# Editing a minibinder against a carboxypeptidase regulatory-like domain-containing protein

The target was a carboxypeptidase regulatory-like domain-containing protein from Crocinitomicaceae.

Target sequence: MRLFLFTILILVSGCTKFGKTDTAKGRVLNPVTGEGISGVELKLLKSTAGLPGGNKAVKTVTTDGDGFYEISKAGLKGYSLSCNLPADYYPLGWFIDGELKNTNTGNVGLKKGKTLHADFYAVPYGEIKISIHNVNCQGPNDTLIYVRNYASLNGVLVFQPFTLTGCYDNNGVFAKVPSGDYSIKWTVIRNGISNSYSHILTVSGNGQAVYNIDY

Starting binder: NSRRPREEFEMLVDEFVKDVENVKKNHDGAQARKYIKQLIKMHLPDIIQAFIELVEALKEDLQ

The predicted pose of the binder on its target:
């Protein structure tokens, strides 16, 4: 009688799952420093059929001291994952299967009964000041073609070159920008002669970076 | 949601506004106007592109 009851208890405990378990795990991290971002809230959401249409949070976790998270929930409905990034971080987006996913939505869907491996990339802000001085001005046709692009993550913060003419001579001002490396490129056209230059400027998190172009 | 496009747009506008204020502080009259015209030509294409991306992201959030 005791052995039979013990055998039934073991069998019953093995059959207690309802619905497939969806899992997400990964890291919220700064890809520039390699450091994890702790205390970041992640939520599993399920779609609500009610008015207004939306999502209901059904589970919440926070990243650990190294920025790792794992969150899972069993159920019959699909879940999506949201990352509630602190306001002092610039969101670079979700990295899944070695690709930056569409960051415009901010949420990623889990696969029923599968584990989603998803990292969220973010960086703190810093400040950058670029000063540009034509110290060898030869006239109104002196030309500087300048571009500053983010260089720490391909395809993020890519800007158009711009053109300055004449004796442009202006001190910059600190502007708030995502931390990381910036590719600064400029071309000087003077008396029909063109010369091109480049520099990598690093903006540290909560730091200030300064660069002067004297041309 | 629209957070990354919003952050990018706000950052670009803020940088542009700061550059314009700095030119007004450092230069007078016609020279300031000339430099501001150059800054508009530089920043406006990137600001417009960021605004378009923000609008597209907001439309996605409403679906």
């Amino acid at each position: 009688m005791r052995l039979f009851l013990f055998t039934i208890l073991i069998l019953v405990s093995g059959c207690t799952k309802f619905g497939k378990t969806d899992t997400a795990k990964g890291r919220v991290l700064n890809p520039v420093t390699g450091e994890g971002i702790s205390g970041v809230e992640l939520k599993l959401l399920k779609s609500t059929a009610g008015l207004p249409g939306g999502n209901k949070a059904v589970k919440t976790v926070t990243t650990d001291g190294d920025g790792f998270y794992e969150i899972s929930k069993a159920g019959l409905k699909g879940y999506s994952l949201s990352c509630n990034l602190p306001a002092d971080y610039y969101p670079l987006g979700w990295f899944i299967d070695g690709e930056l996913k569409n960051t415009n939505t901010g949420n990623v869907g889990l696969k029923k009964g599968k584990t989603l491996h998803a990292d969220f990339y973010a960086v703190p802000y810093g400040e950058i000041k670029i000063s540009i001085h034509n110290v060898n001005c030869q006239g109104p046709n002196d030309t500087l073609i300048y571009v500053r692009n983010y260089a720490s993550l391909n395809g993020v913060l890519v800007f158009q070159p711009f053109t300055l003419t004449g004796c442009y001579d202006n001190n910059g001002v600190f502007a708030k920008v995502p931390s990381g490396d910036y590719s600064i490129k400029w071309t000087v056209i003077r008396n029909g002669i063109s010369n091109s230059y480049s520099h990598i400027l690093t903006v540290s998190g909560n730091g200030q970076a300064v660069y002067n172009i004297d041309y | 949601n629209s957070r990354r496009p919003r952050e990018e747009f706000e950052m670009l506008v803020d940088e542009f506004v700061k550059d314009v204020e700095n030119v007004k502080k450092n230069h007078d009259g016609a020279q300031a106007r000339k430099y501001i015209k150059q800054l508009i030509k530089m920043h406006l294409p990137d600001i417009i592109q960021a605004f378009i991306e923000l609008v597209e992201a907001l439309k996605e959030d409403l679906q």

Every structure and binding outcome here was computed rather than measured.

## M42G

Our first mutant, M42G, was classed as enhancing predicted affinity and became the baseline, the design to beat. In the binder's second helix, Met42 had rested against the target's Phe162, which glycine only grazed. Elsewhere, binder Lys18 gained contacts with target Val173 and Phe174. Removing bulk may have let the helices settle differently.

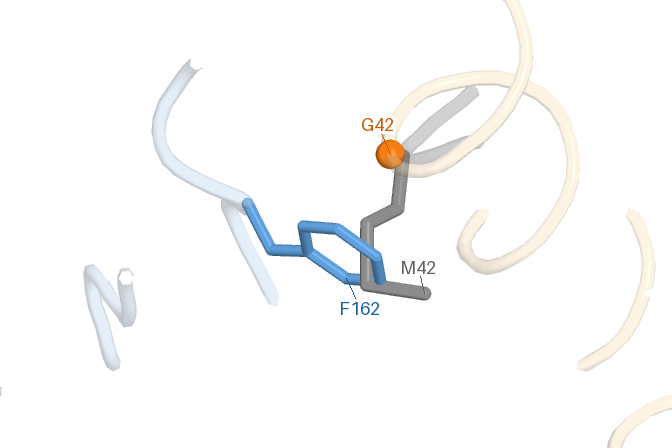
M42G beside target Phe162, with the old side chain gray, the new residue orange and the target blue. Each close-up shows one of several predicted models, with close polar atoms joined by dashes; the text follows the consensus of the predictions, so the two can differ.

## L12M and Y35K

What happened to predicted binding with L12M and Y35K was that it fell sharply. Binder Leu12, in the first helix, had touched target Phe159, while binder Tyr35 lay against target Tyr168 and hydrogen-bonded to the Cys167 backbone. The mutant could not be placed reliably, and neither edit could be blamed alone.

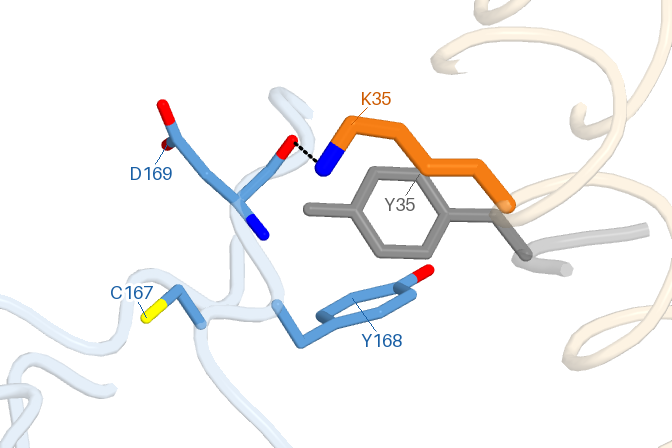
Y35K near target Cys167, Tyr168 and Asp169.

## R3E and G42M

R3E and G42M left us with about as good a predicted binder. Glu3 lost arginine's hydrogen bonds to the target backbone at Leu85, Pro86 and Tyr89, while Met42 again met target Phe162. New contacts from binder Ser2 to target Cys83 and Phe120 may have compensated. The baseline stood.

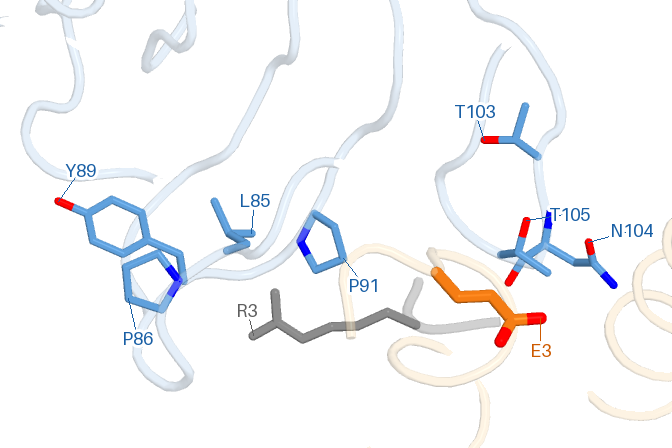
R3E with target residues including Leu85, Pro86 and Tyr89.

## D19K and D46A

Taken together, D19K and D46A appeared to strongly disfavor modelled binding. Binder Asp19 had only brushed target Asn170, but binder Asp46 had lain against target Phe159 and hydrogen-bonded to the Gln160 backbone. Alanine's side chain cannot make that bond, although without a trustworthy pose this explanation remained a guess.

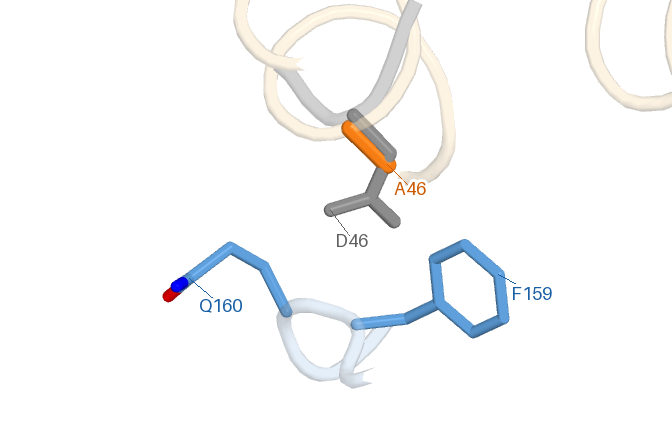
D46A, overlaid on the earlier pose, beside target Phe159 and Gln160.

## L12R and L39I

For predicted binding, the pair L12R and L39I was beneficial, and both joined the baseline. Binder Arg12 kept the contact with target Phe159 and added a hydrogen bond to the Val158 backbone, as suits a long side chain with a polar tip. Binder Ile39 met target Phe162, whereas leucine had merely skimmed target Tyr168. Either edit could have helped.

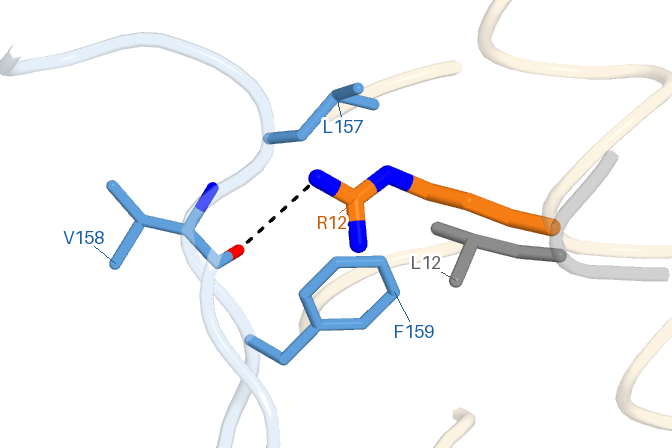
L12R beside target Leu157, Val158 and Phe159.

## S2A and F9L

The binder was altered by S2A and F9L. Its predicted grip tightened, and both edits were carried forward. Like serine, Ala2 hardly reached target Asn104 and Thr105, and binder position 9 had no lasting target contact before or after. Binder Asn26 gained a hydrogen bond to the target's Asn171 backbone, so the benefit may have been indirect.

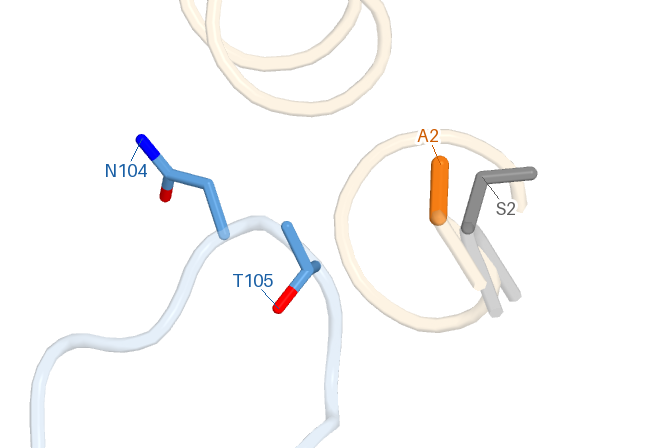
S2A near target Asn104 and Thr105.

## E60W

Mutant E60W was classed as reducing predicted affinity. Near the end of the binder's second helix, Glu60 had leaned on target Thr105; tryptophan lost that contact and scarcely reached target Asn104. A large aromatic ring may fit this polar loop poorly.

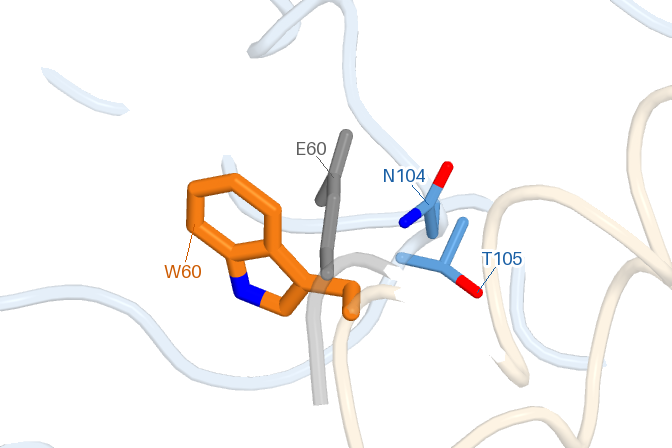
E60W near target Asn104 and Thr105.

## K34E

With K34E, predicted binding stayed roughly put, and so did the baseline. Lys34, in the binder's second helix, had hydrogen-bonded to the target's Thr165 backbone, while glutamate found no steady partner. That bond seemed dispensable, or was offset by a new one from binder Arg4 to target Asn102.

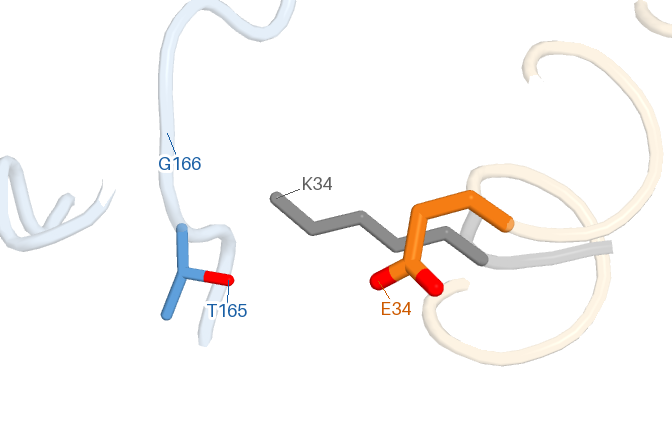
K34E near target Thr165 and Gly166.

## N22H and Y35F

N22H and Y35F left us with a weaker predicted binder. His22 preserved asparagine's contacts with target Asn171 and Val173. Phe35 still lay against target Tyr168 but, lacking a hydroxyl, lost the hydrogen bonds to the Cys167 and Asp169 backbone. Binder Asn26 also let go of this loop. Those polar losses plausibly explained the decline.

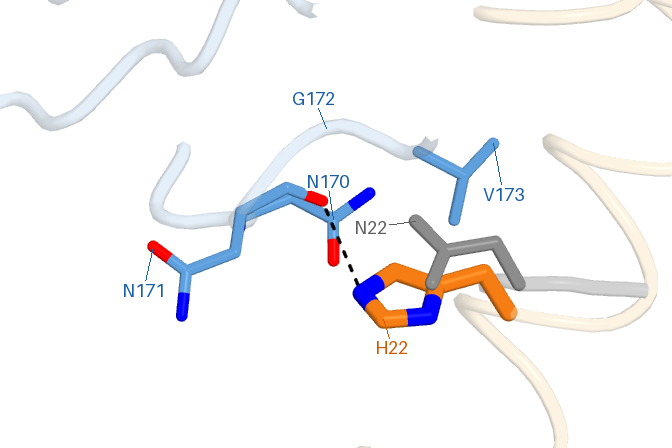
N22H beside target Asn170, Asn171, Gly172 and Val173.

## D61L

Taken on its own, D61L appeared about neutral for computed binding and was not kept. Near the binder's C-terminus, Asp61 had shared a backbone-to-backbone hydrogen bond with target Gly53. Leucine made only glancing contact, suggesting that this bond mattered little.

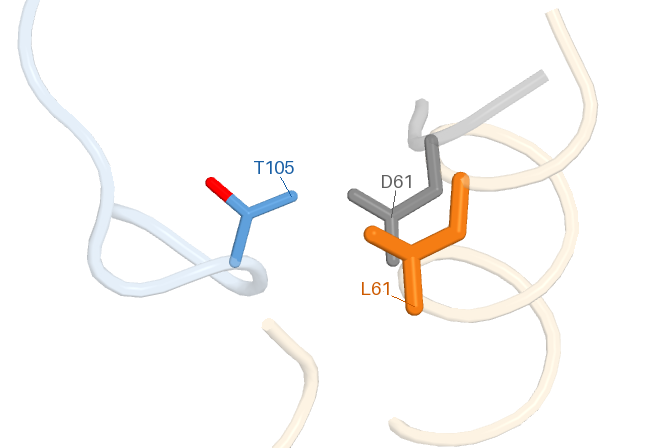
D61L shown with target Thr105.

## K41E and E60K

For predicted binding, the pair K41E and E60K was largely inconsequential, and neither was retained. Binder position 41 made no stable target contact with either charge. Lys60 only grazed target Asn102 and Thr105, while binder Arg4 gained contacts with target Tyr90 and Thr103. Glutamate therefore seemed optional at position 60.

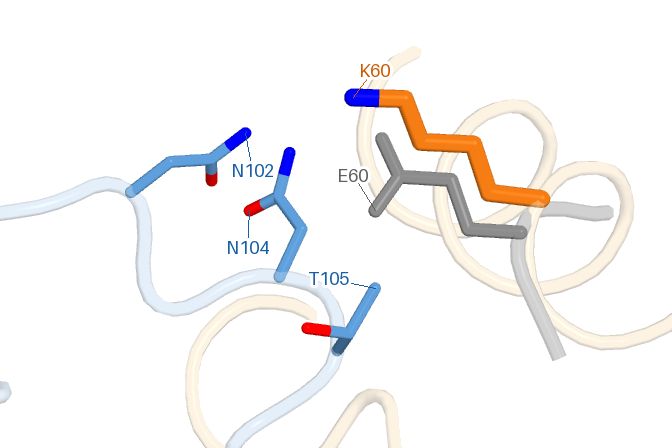
E60K near target Asn102, Asn104 and Thr105.

## N1S and R3E

The binder was altered by N1S and R3E. Its modelled grip stayed much as it was, and the baseline held. Ser1 lost a backbone hydrogen bond to target Thr105, and Glu3 lost arginine's bonds to target Leu85, Pro86 and Tyr89. However convincing they looked, these N-terminal contacts apparently contributed little.

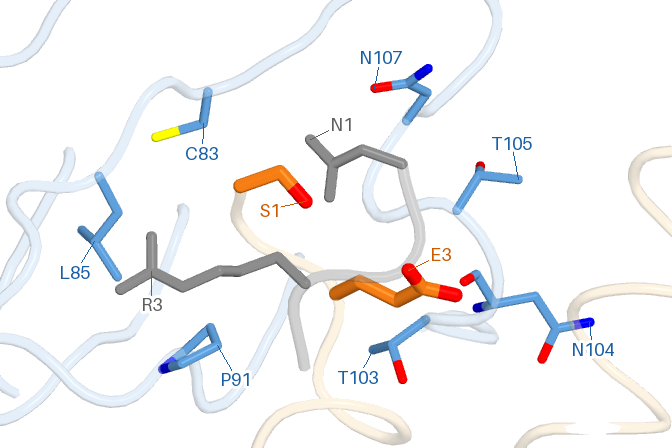
R3E and N1S with target residues including Leu85, Pro91 and Thr105.

## R12L and G42Q

The mutant carrying R12L and G42Q was classed as greatly reducing predicted affinity. Leu12 still touched target Phe159 but lost the bond to the Val158 backbone. Gln42 pressed against target Phe162, and binder His43 lost its contact with that ring. Both changes may have hurt.

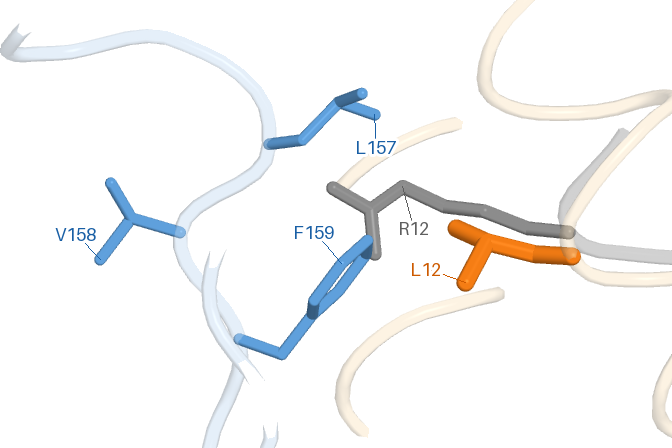
R12L beside target Leu157, Val158 and Phe159.

## R4T and G42W

With R4T and G42W, predicted binding went down steeply, and no dependable pose emerged. Binder Arg4 had rested on target Pro91 and hydrogen-bonded to the Leu92 backbone. Threonine may have been too short for that job, or tryptophan too large for the space beside target Phe162.

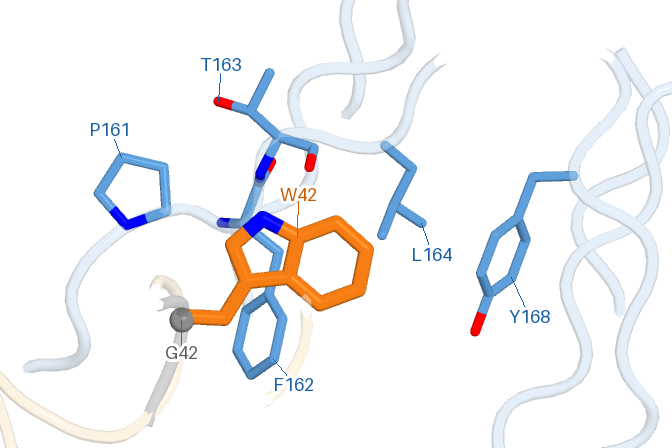
G42W, overlaid on the earlier pose, with target residues including Phe162, Leu164 and Tyr168.

## K34E and G42Q

K34E and G42Q left the binder weaker in the prediction. Glu34 lost lysine's bond to target Thr165, and Gln42 again replaced binder His43 against target Phe162. Binder His27 and Gln38 lost hydrogen bonds too. Because K34E alone had been about neutral, glutamine was the likelier cause.

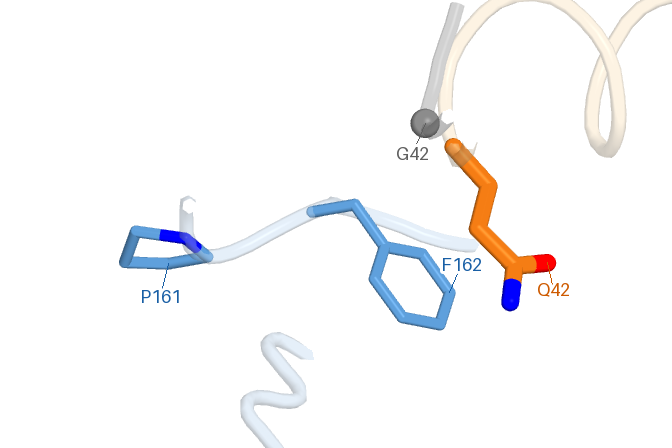
G42Q beside target Pro161 and Phe162.

## R3E and G42M on the later baseline

Taken together, R3E and G42M now appeared to disfavor modelled binding. Glu3 lost arginine's contacts, Met42 returned to target Phe162, and binder His27, Lys34 and Gln38 lost hydrogen bonds. Since R3E had been tolerated alongside N1S, suspicion fell on methionine. Yet this same pair had been neutral earlier, so its cost seemed to depend on the surrounding sequence.

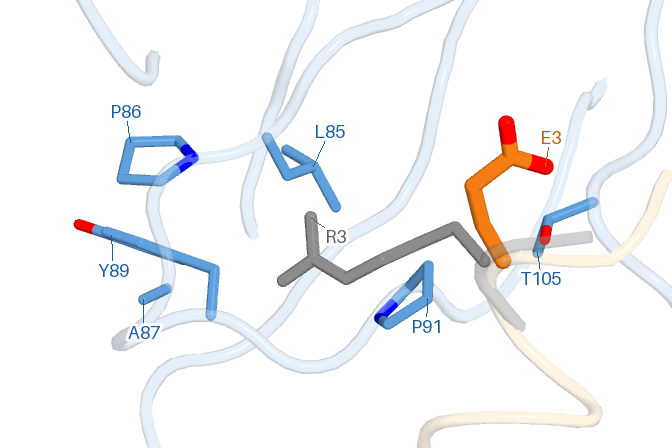
R3E with target residues including Leu85, Pro86, Tyr89 and Pro91.

## D61N

For predicted binding, D61N was essentially inconsequential, and it was not kept. Like aspartate, Asn61 bonded through its backbone to that of target Gly53, an interaction that needs no side-chain charge.

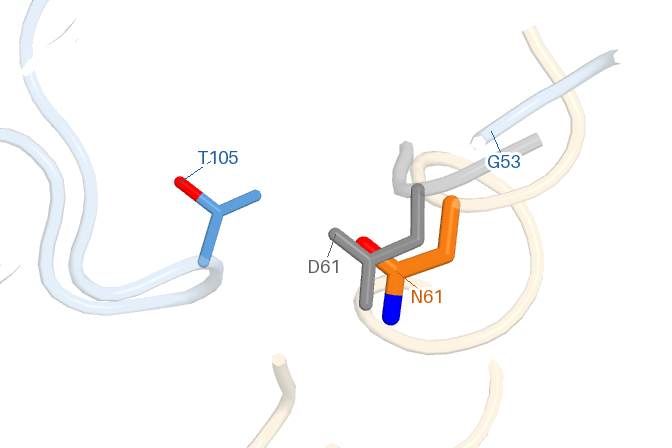
D61N shown with target Gly53 and Thr105.

## M42G, L12R, L39I, S2A and F9L together

The best design carried these five edits and was predicted to bind far better than the starting design.

Final binder: NARRPREELEMRVDEFVKDVENVKKNHDGAQARKYIKQIIKGHLPDIIQAFIELVEALKEDLQ

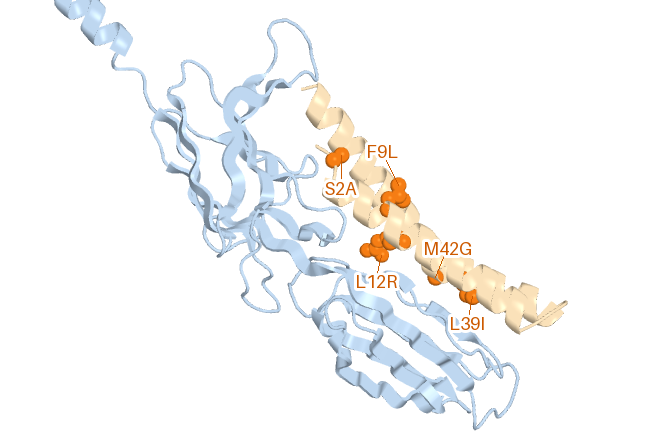
The final complex, with the target pale blue, the binder pale orange and the changed side chains as orange spheres.

So what did this target want? The predictions favored glycine at binder position 42, leaving target Phe162 to neighboring binder His43. They also leaned toward arginine at position 12, reaching both target Phe159 and the Val158 backbone, although that edit was never tested alone.

Binder Arg4, Tyr35 and Asp46 looked worth keeping, each combining packing with hydrogen bonding to the target backbone, though that evidence also came from paired edits. Binder Asn22, Asn26 and His27 supplied polar partners for the target's Asp169 to Asn171 loop. The salt bridge from binder Glu15 to target Arg148, and the hydrophobic contact from binder Met11 to target Pro178, were modelled but never probed.

Binder positions 1, 3, 34, 41 and 61 seemed forgiving. The predictions argued against tryptophan at 60, tentatively against removing the hydroxyl at 35, and most often against putting bulk back at 42.